Fitting a nanobody to a DUF1893 domain-containing protein

This site on a DUF1893 domain-containing protein from Bacillota poses a mixed chemical problem. Aromatic side chains on its strands lie beside a loop with accessible backbone groups and helices bearing charges. A binder has to cover the greasy parts while leaving the polar groups with partners or access to water.

Target sequence: MKDLELAKESLIQRDLTIAIAKEDKIIFTSTDKGIKPIYTAVLELKEDLRGASIADRVIGRAAAILCKYAGIRKLYTKLISDEAIKILENGSISFFYDESSPYIKNRDKTDMCPVEKLSQEVESPEELIQKISEFLDRMKQRA

Starting nanobody: EVQLVESGGGLVQAGGSLRLSCVASGITSSTNQLAWYRQPPGNERDWVATIKGSRTSYADSVKGRFTVSRDNAKNTLYLQMNSLEPEDTATYYCWDFDNSIWGQGTLVTVSS

The two are predicted to dock like this:
């Protein structure tokens, strides 16, 4: 629990979108929105995420699949989707949240988040990672 | 300050049942996230079950055998453990996420 509390405190006090802690240290932070931070952490930290604790502002289905793939053991989020709960409730991750919602909305709150939609099409973490990679590449070309 | 006290542990034969209780004292809320963890001998604490409001979640290893429930009038969290196996032998802890506090633990020993 010490790592989860450290991650949650960092998330709130530093106004982050994500904080990851392991062995009494913060090992990853970001203020970027969307799926990119957790996706980046999974690819860059790899085995260092196993057993880690994560605090994230919003956890949807894609982020939940990535957390299981990475071997995260404890999770806190301010907002979780019902689909993410379904992913997490059948595993070994203890998770806590402030509020839940049927799905994660886009920034304009007019439709489902693009990554939430994309995640519904896949069950495999490997396929999900490929689709997120493609999605992020398209976003760079438009920025 | 919130304090948590577990009880109901003991020795039971495989296939048997136990009900654990966790009584909270101090200021609590019916919306608090409460969890059971267990620590097998020589191992780390493993998540068992969580309850928040009416929603419950279970680790795969206990799903279908264990039931978490809550009596808000008594400020008590329960864990009903059925079809116990020797691998369920552990010290069982309750955890209040919102207050960041553990109970003292109660020992469950399942003999073959």
């Amino acid at each position: 629990m010490k790592d989860l509390e450290l991650a949650k405190e960092s998330l709130i006090q530093r106004d982050l979108t994500i904080a990851i802690a392991k062995e009494d240290k913060i090992i990853f932070t970001s203020t970027d929105k969307g799926i990119k931070p957790i996706y980046t952490a999974v690819l860059e930290l790899k085995e260092d995420l196993r057993g880690a604790s994560i605090a994230d502002r919003v956890i949807g289905r894609a982020a939940a699949i990535l957390c299981k793939y990475a071997g995260i053991r404890k999770l806190y989020t301010k907002l979780i989707s019902d689909e993410a709960i379904k992913i997490l409730e059948n595993g070994s991750i203890s998770f806590f949240y402030d509020e839940s919602s049927p799905y994660i909305k886009n920034r304009d709150k007019t439709d489902m988040c693009p990554v939430e939609k994309l995640s519904q099409e896949v069950e495999s973490p490997e396929e999900l990672i490929q689709k997120i990679s493609e999605f992020l590449d398209r976003m760079k070309q438009r920025a | 300050e919130v304090q948590l006290v577990e009880s109901g542990g003991g020795l039971v034969q495989a296939g048997g049942s136990l009900r654990l209780s966790c009584v909270a004292s101090g200021i609590t809320s019916s919306t608090n996230q409460l969890a059971w963890y267990r620590q097998p001998p020589g191992n780390e604490r493993d998540w068992v079950a969580t309850i928040k409001g009416s929603r419950t979640s279970y680790a795969d290893s206990v799903k279908g055998r264990f039931t978490v429930s809550r009596d808000n009038a008594k400020n008590t969290l329960y864990l009903q453990m059925n079809s116990l196996e020797p691998e369920d032998t552990a010290t069982y802890y309750c955890w209040d996420f919102d207050n960041s506090i553990w109970g003292q633990g109660t020992l469950v020993t399942v003999s073959s």

Every structure and effect on binding described here comes from computation, not experiment. Residues are numbered sequentially along each chain, not by an antibody scheme.

At the start, binder Q33, A35, W95 and F97 gather around target F96. In CDR2, binder R55 forms a salt bridge with target D82, while framework residues meet target M1 and the stretch from N90 to S94. Each step changes the binder, starting from the baseline, the best design so far.

Q: Step 1 makes Q33->V and W95->N. Is predicted binding better, worse or the same?

A: Far worse, so the baseline stays. Both original residues rest against target F96. Binder Q33 also hydrogen-bonds to the backbone of target Y97, and binder W95 covers target M1. Valine cannot make that bond, and asparagine lacks the broad ring. Either loss could matter, but the variant has no reliable pose to inspect.

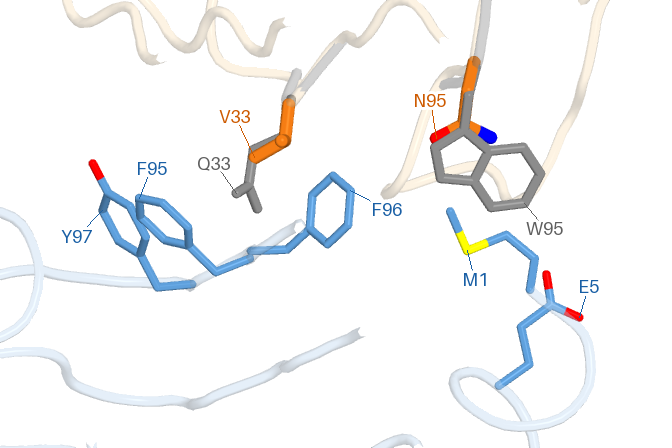
Q33->V and W95->N overlaid on the earlier pose, with old side chains gray, new ones orange, and target residues including M1, F96 and Y97 blue. The close-ups each come from a single predicted structure, whose polar contacts are dashed; the text counts only contacts that most of the models share.

Q: Step 2 combines S57->D, Y58->W and F97->L. Should this set be avoided?

A: Yes, predicted binding drops sharply, and the binder cannot be placed with confidence. Binder S57 sits against target E89 and F95, where aspartate might meet charge repulsion. Binder Y58 only grazes the target, whereas F97 in CDR3 spans target K8, Y76 and F96, which leucine may cover less well.

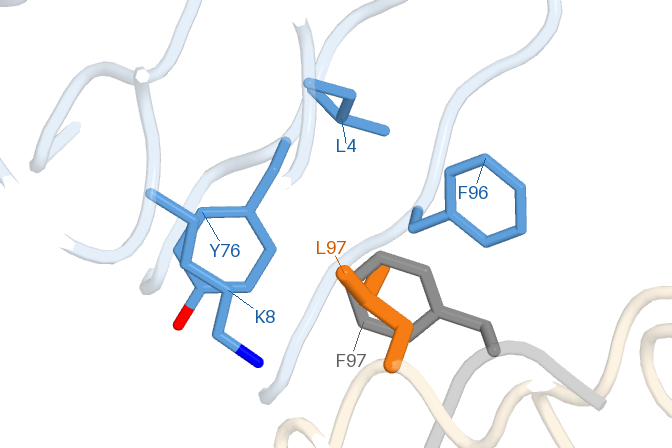
F97->L beside target K8, Y76 and F96.

Q: Gain, loss or no change from Q33->N and T56->H in step 3?

A: A large predicted loss, with no dependable pose. Asparagine keeps the amide of binder Q33 but is one carbon shorter, perhaps too short to reach the backbone of target Y97. Binder T56 only brushes target E89, though a bulkier histidine could cause trouble of its own.

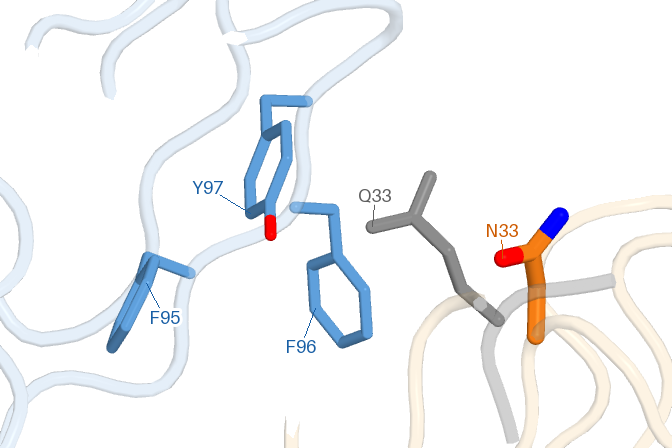
Q33->N overlaid on the earlier pose near target F95, F96 and Y97.

Q: How does step 4, with A35->E, R55->E and A59->Q, compare with the baseline?

A: It is predicted to bind far more weakly, and its placement is uncertain. One glutamate would put a charge where binder A35 meets the ring of target F96. The other would turn attraction to target D82 into repulsion. Binder A59 hardly reaches target G91, so the acids are the likelier culprits.

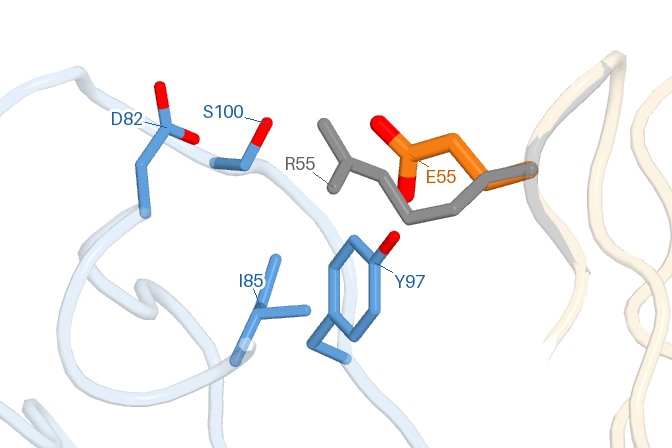
R55->E overlaid on the earlier pose near target D82, I85 and Y97.

Q: Should a designer avoid A35->L, T50->S and F97->Y, the changes in step 5?

A: As a set, yes: modelled binding falls steeply. Binder A35 and F97 both contact target F96, and binder T50 skims it. Leucine's bulk or tyrosine's hydroxyl may crowd this cluster, although without a trustworthy pose the cause stays open.

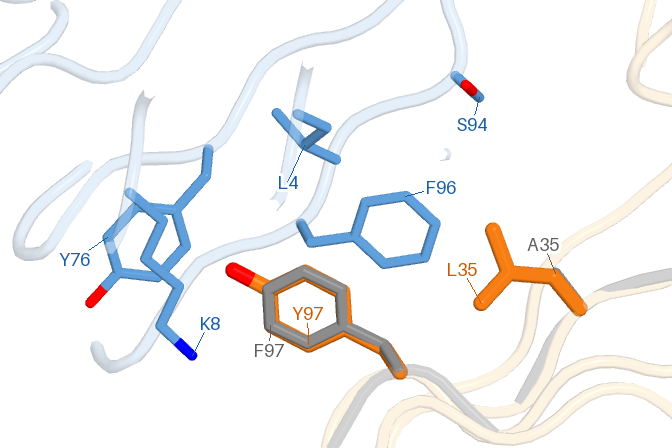
F97->Y and A35->L overlaid on the earlier pose near target K8, Y76 and F96.

Q: Step 6 brings K52->Y and A59->H. Gain, loss or no change?

A: A large predicted gain, and both changes enter the baseline. Binder Y52 keeps the lysine's contact with target Y97 and adds a hydrogen bond to the backbone of target D98. Binder H59 lies against target S92, where alanine only grazed target G91. Both CDR2 rings plausibly improve the fit, but their shares are not separated.

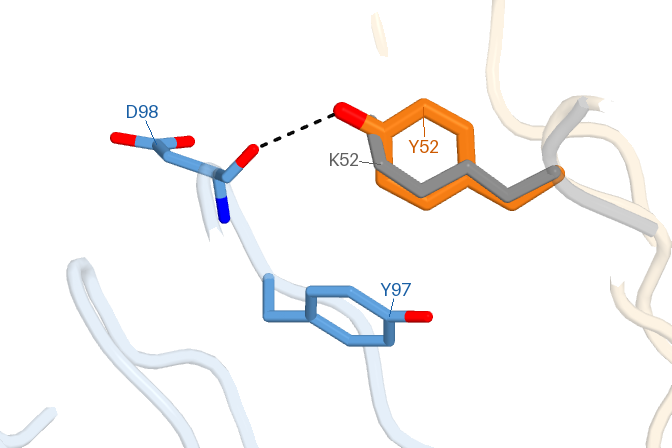
K52->Y beside target Y97 and D98.

Q: Is R55->K, in step 7, better, worse or the same?

A: Far worse in the prediction, so arginine stays. Binder R55 pairs with target D82 and leans on target I85. Lysine loses both contacts and merely brushes target Y97. Positive charge alone appears insufficient, and arginine's longer reach and flat guanidinium group probably matter.

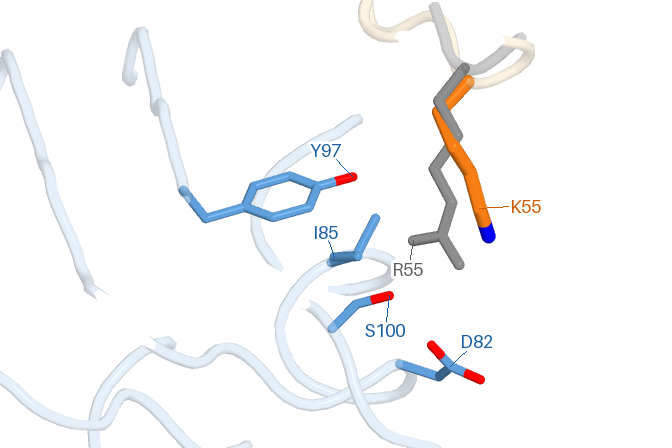
R55->K beside target D82, I85 and Y97.

Q: Step 8 pairs N32->H with H59->A. Should the pair be avoided?

A: Yes, predicted binding drops. Binder position 32 makes no lasting contact with either side chain. Returning position 59 to alanine gives up the packing on target S92, the most direct explanation, though not an isolated one. Binder Y52 also moves its backbone hydrogen bond from target D98 to target F95, and packs there.

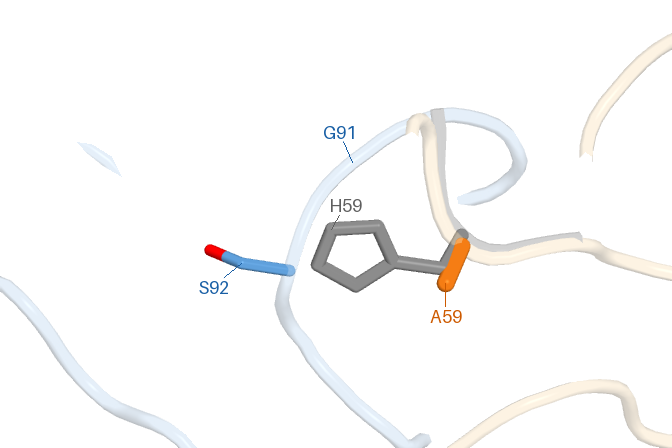
H59->A beside target G91 and S92.

Q: Do R55->Y and S57->V bring a gain, a loss or no change in step 9?

A: A large computed loss, and no settled pose. Tyrosine cannot replace the salt bridge to target D82. Branched valine may also fit poorly where binder S57 sits against target E89 and F95.

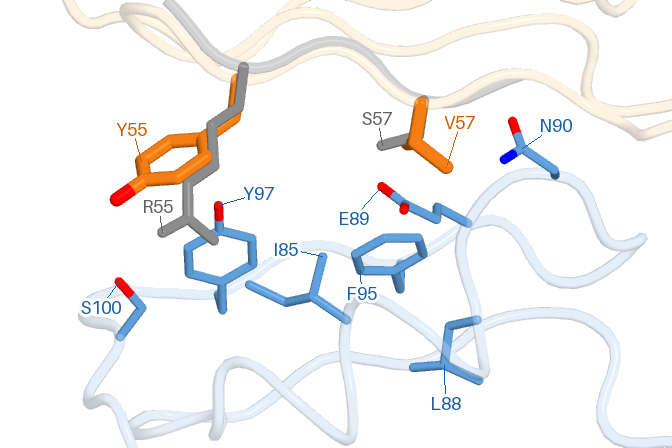
R55->Y and S57->V overlaid on the earlier pose near target I85, E89 and F95.

Q: Does Y58->H, in step 10, leave binding better, worse or the same?

A: About the same by prediction, and the baseline stays. Binder Y58 lightly touches target E89, N90 and G91, and histidine similarly skims target E89 and G91. Neither ring seems to contribute much.

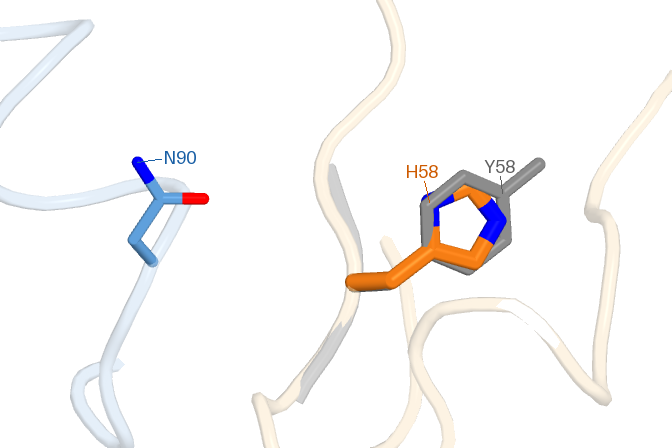
Y58->H beside target N90.

Q: Should S54->D, Y58->N and D98->N, made together in step 11, be avoided?

A: No, they boost predicted binding, and all three are carried forward. Binder N58 replaces glancing contacts with a backbone-to-backbone hydrogen bond to target E89, so its side chain may help indirectly by letting the chain settle. Binder positions 54 and 98 make no steady contact before or after, but their contribution cannot be excluded.

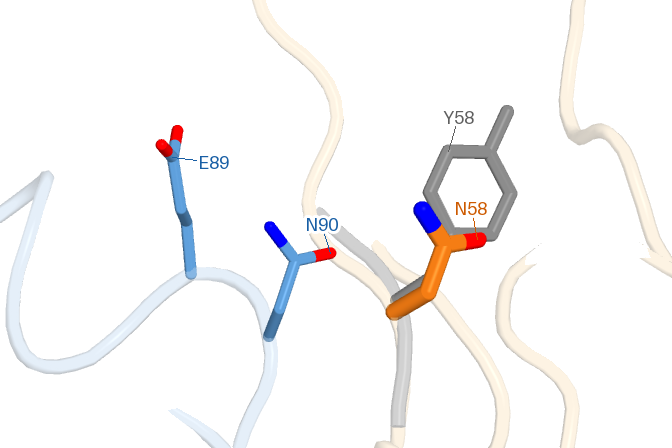
Y58->N beside target E89 and N90.

Q: Gain, loss or no change from H59->L in step 12?

A: Essentially no predicted change, so histidine stays. Leucine meets target S92 as histidine does, and binder N58 adds a backbone hydrogen bond to target G91 without evident benefit. Filling the space at position 59 seems to count for more than histidine's particular chemistry.

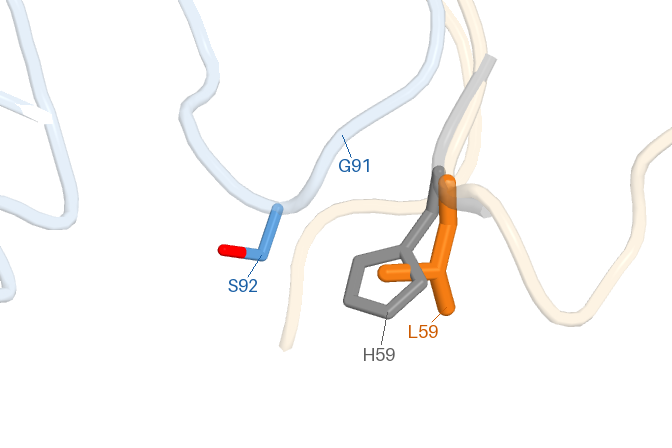
H59->L beside target G91 and S92.

Q: Step 13 makes Q33->I and S100->Y. Better, worse or the same?

A: Far worse as modelled, with no convincing pose. Isoleucine cannot reproduce the side-chain hydrogen bond from binder Q33 to the backbone of target Y97. Binder S100 hydrogen-bonds to target E5, and tyrosine would hold its hydroxyl much farther out. Either change could be responsible.

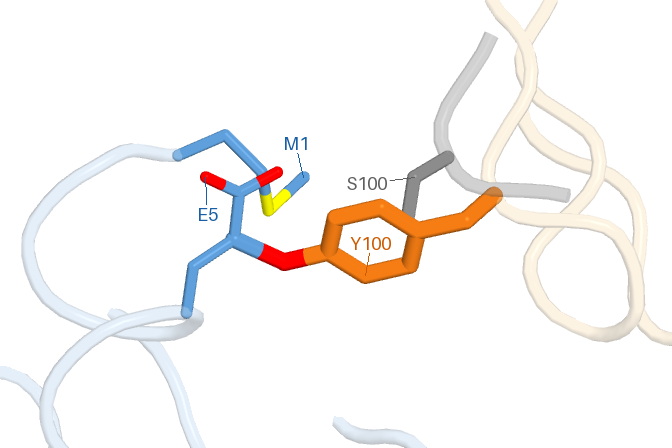
S100->Y beside target M1 and E5.

Q: Is S57->A, in step 14, a change to avoid?

A: No, computed binding improves, and A57 joins the baseline. Alanine keeps serine's contacts with target E89 and F95, suggesting that this spot suits a small group and has little use for a hydroxyl. Binder Y52 now packs against target F95 and bonds to its backbone instead of that of target D98. The same shift accompanies a loss in step 8, so it is no guarantee of a gain.

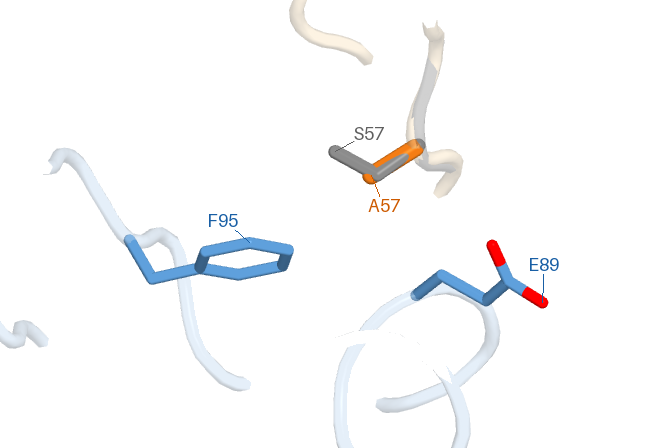
S57->A beside target E89 and F95.

Q: Step 15 combines A35->V, N58->H and S100->G. Gain, loss or no change?

A: A large predicted loss. Binder V35 still meets target F96, and binder H58 keeps the backbone bond to target E89. Glycine gives up a faint touch on target E5, and binder T50 loses its packing on target F96. Valine may disturb the fit around that ring, but these modest differences do not fully explain the drop.

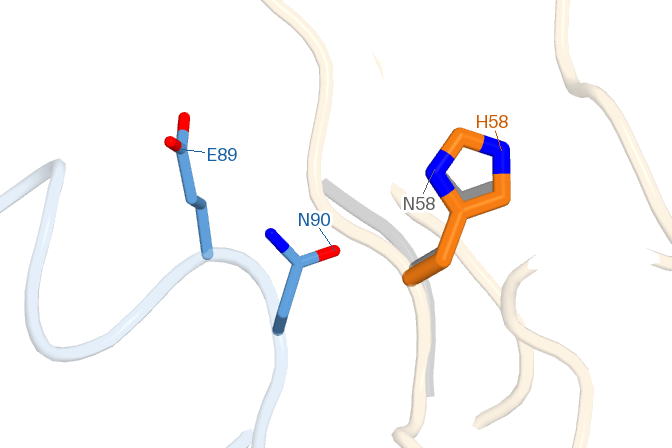
N58->H beside target E89 and N90.

Q: Is the F97->V variant of step 16 better than the baseline, worse or the same?

A: Its predicted binding is far worse. Valine still reaches target F96 but loses target K8 and Y76, and binder A35 also loses contact with target F96. This single change suggests that phenylalanine's length and flat face let it bridge the helix and the strands.

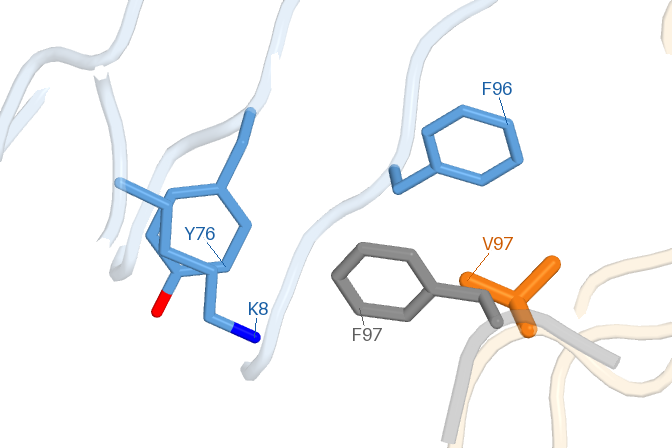
F97->V beside target K8, Y76 and F96.

Q: Should F97->R, in step 17, be avoided?

A: Yes, binding is expected to fall sharply, and no reliable pose emerges. Arginine has length, but it would put a positive charge near target K8 and remove the nonpolar ring that meets target Y76 and F96. Reach alone does not seem to be enough.

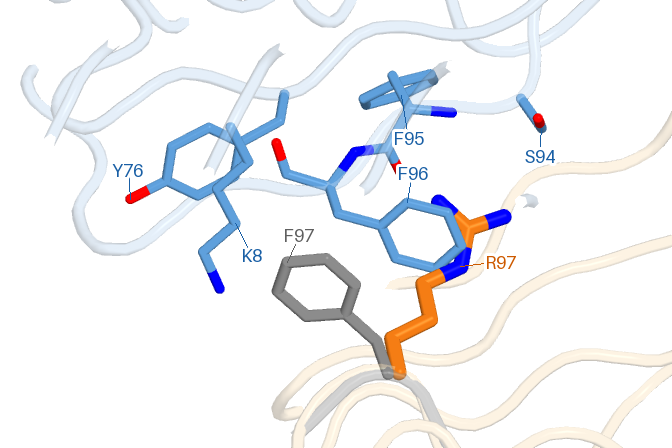
F97->R overlaid on the earlier pose near target K8, Y76 and F96.

Q: Gain, loss or no change from R55->S and F97->D in step 18?

A: A large predicted loss, with the binder's placement unresolved. Serine cannot form the salt bridge to target D82 and offers little to target I85. Aspartate puts a short, charged group where a ring covered target K8, Y76 and F96. Both positions are sensitive when changed alone, so both probably contribute.

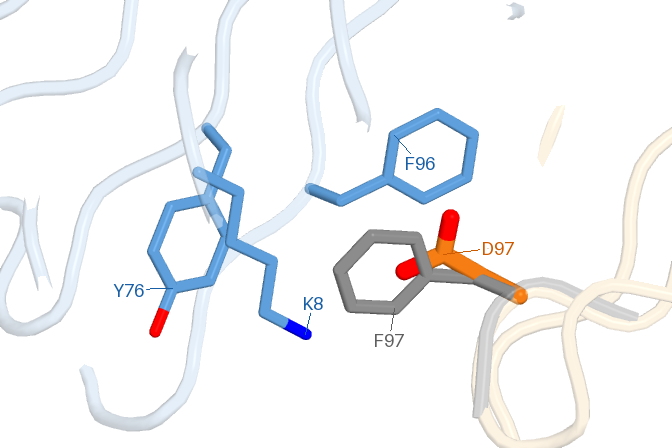
F97->D beside target K8, Y76 and F96.

The best design is the baseline from step 14, carrying K52->Y, S54->D, S57->A, Y58->N, A59->H and D98->N. It is predicted to bind far better than the start, and its interface is modelled with confidence.

Final nanobody: EVQLVESGGGLVQAGGSLRLSCVASGITSSTNQLAWYRQPPGNERDWVATIYGDRTANHDSVKGRFTVSRDNAKNTLYLQMNSLEPEDTATYYCWDFNNSIWGQGTLVTVSS

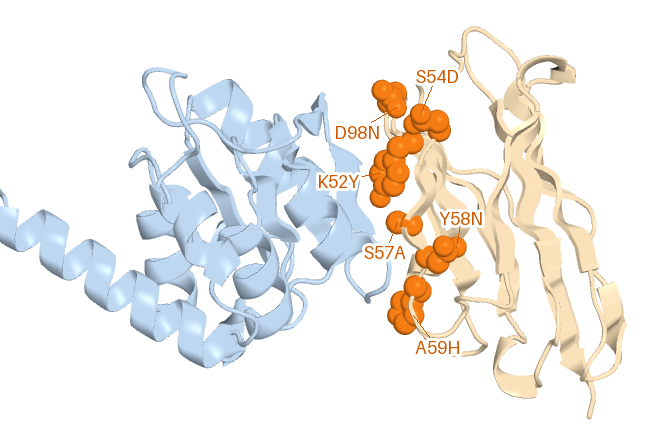
The final complex, with the target pale blue, the binder pale orange and side chains that differ from the start as orange spheres.

The predictions favor a binder that surrounds target F96 and pairs with target D82. The clearest evidence supports phenylalanine at binder position 97, spanning target K8, Y76 and F96, and arginine at binder position 55, where even lysine falls short. Binder Q33, A35, T50 and W95 complete the cluster around target F96 and look worth keeping, although they are changed only in combinations. Framework Y37, W47, D60 and W102 also make contacts but remain untested.

Along the binder's CDR2, the predictions favor a small alanine at 57 and, with less certain individual credit, tyrosine at 52 against target F95 and Y97, asparagine at 58 with its backbone bonded to target E89, and histidine or leucine at 59 against target S92. They argue against shrinking or charging binder position 97 and against replacing R55, and more tentatively against enlarging A35 or giving up the long amide side chain of Q33.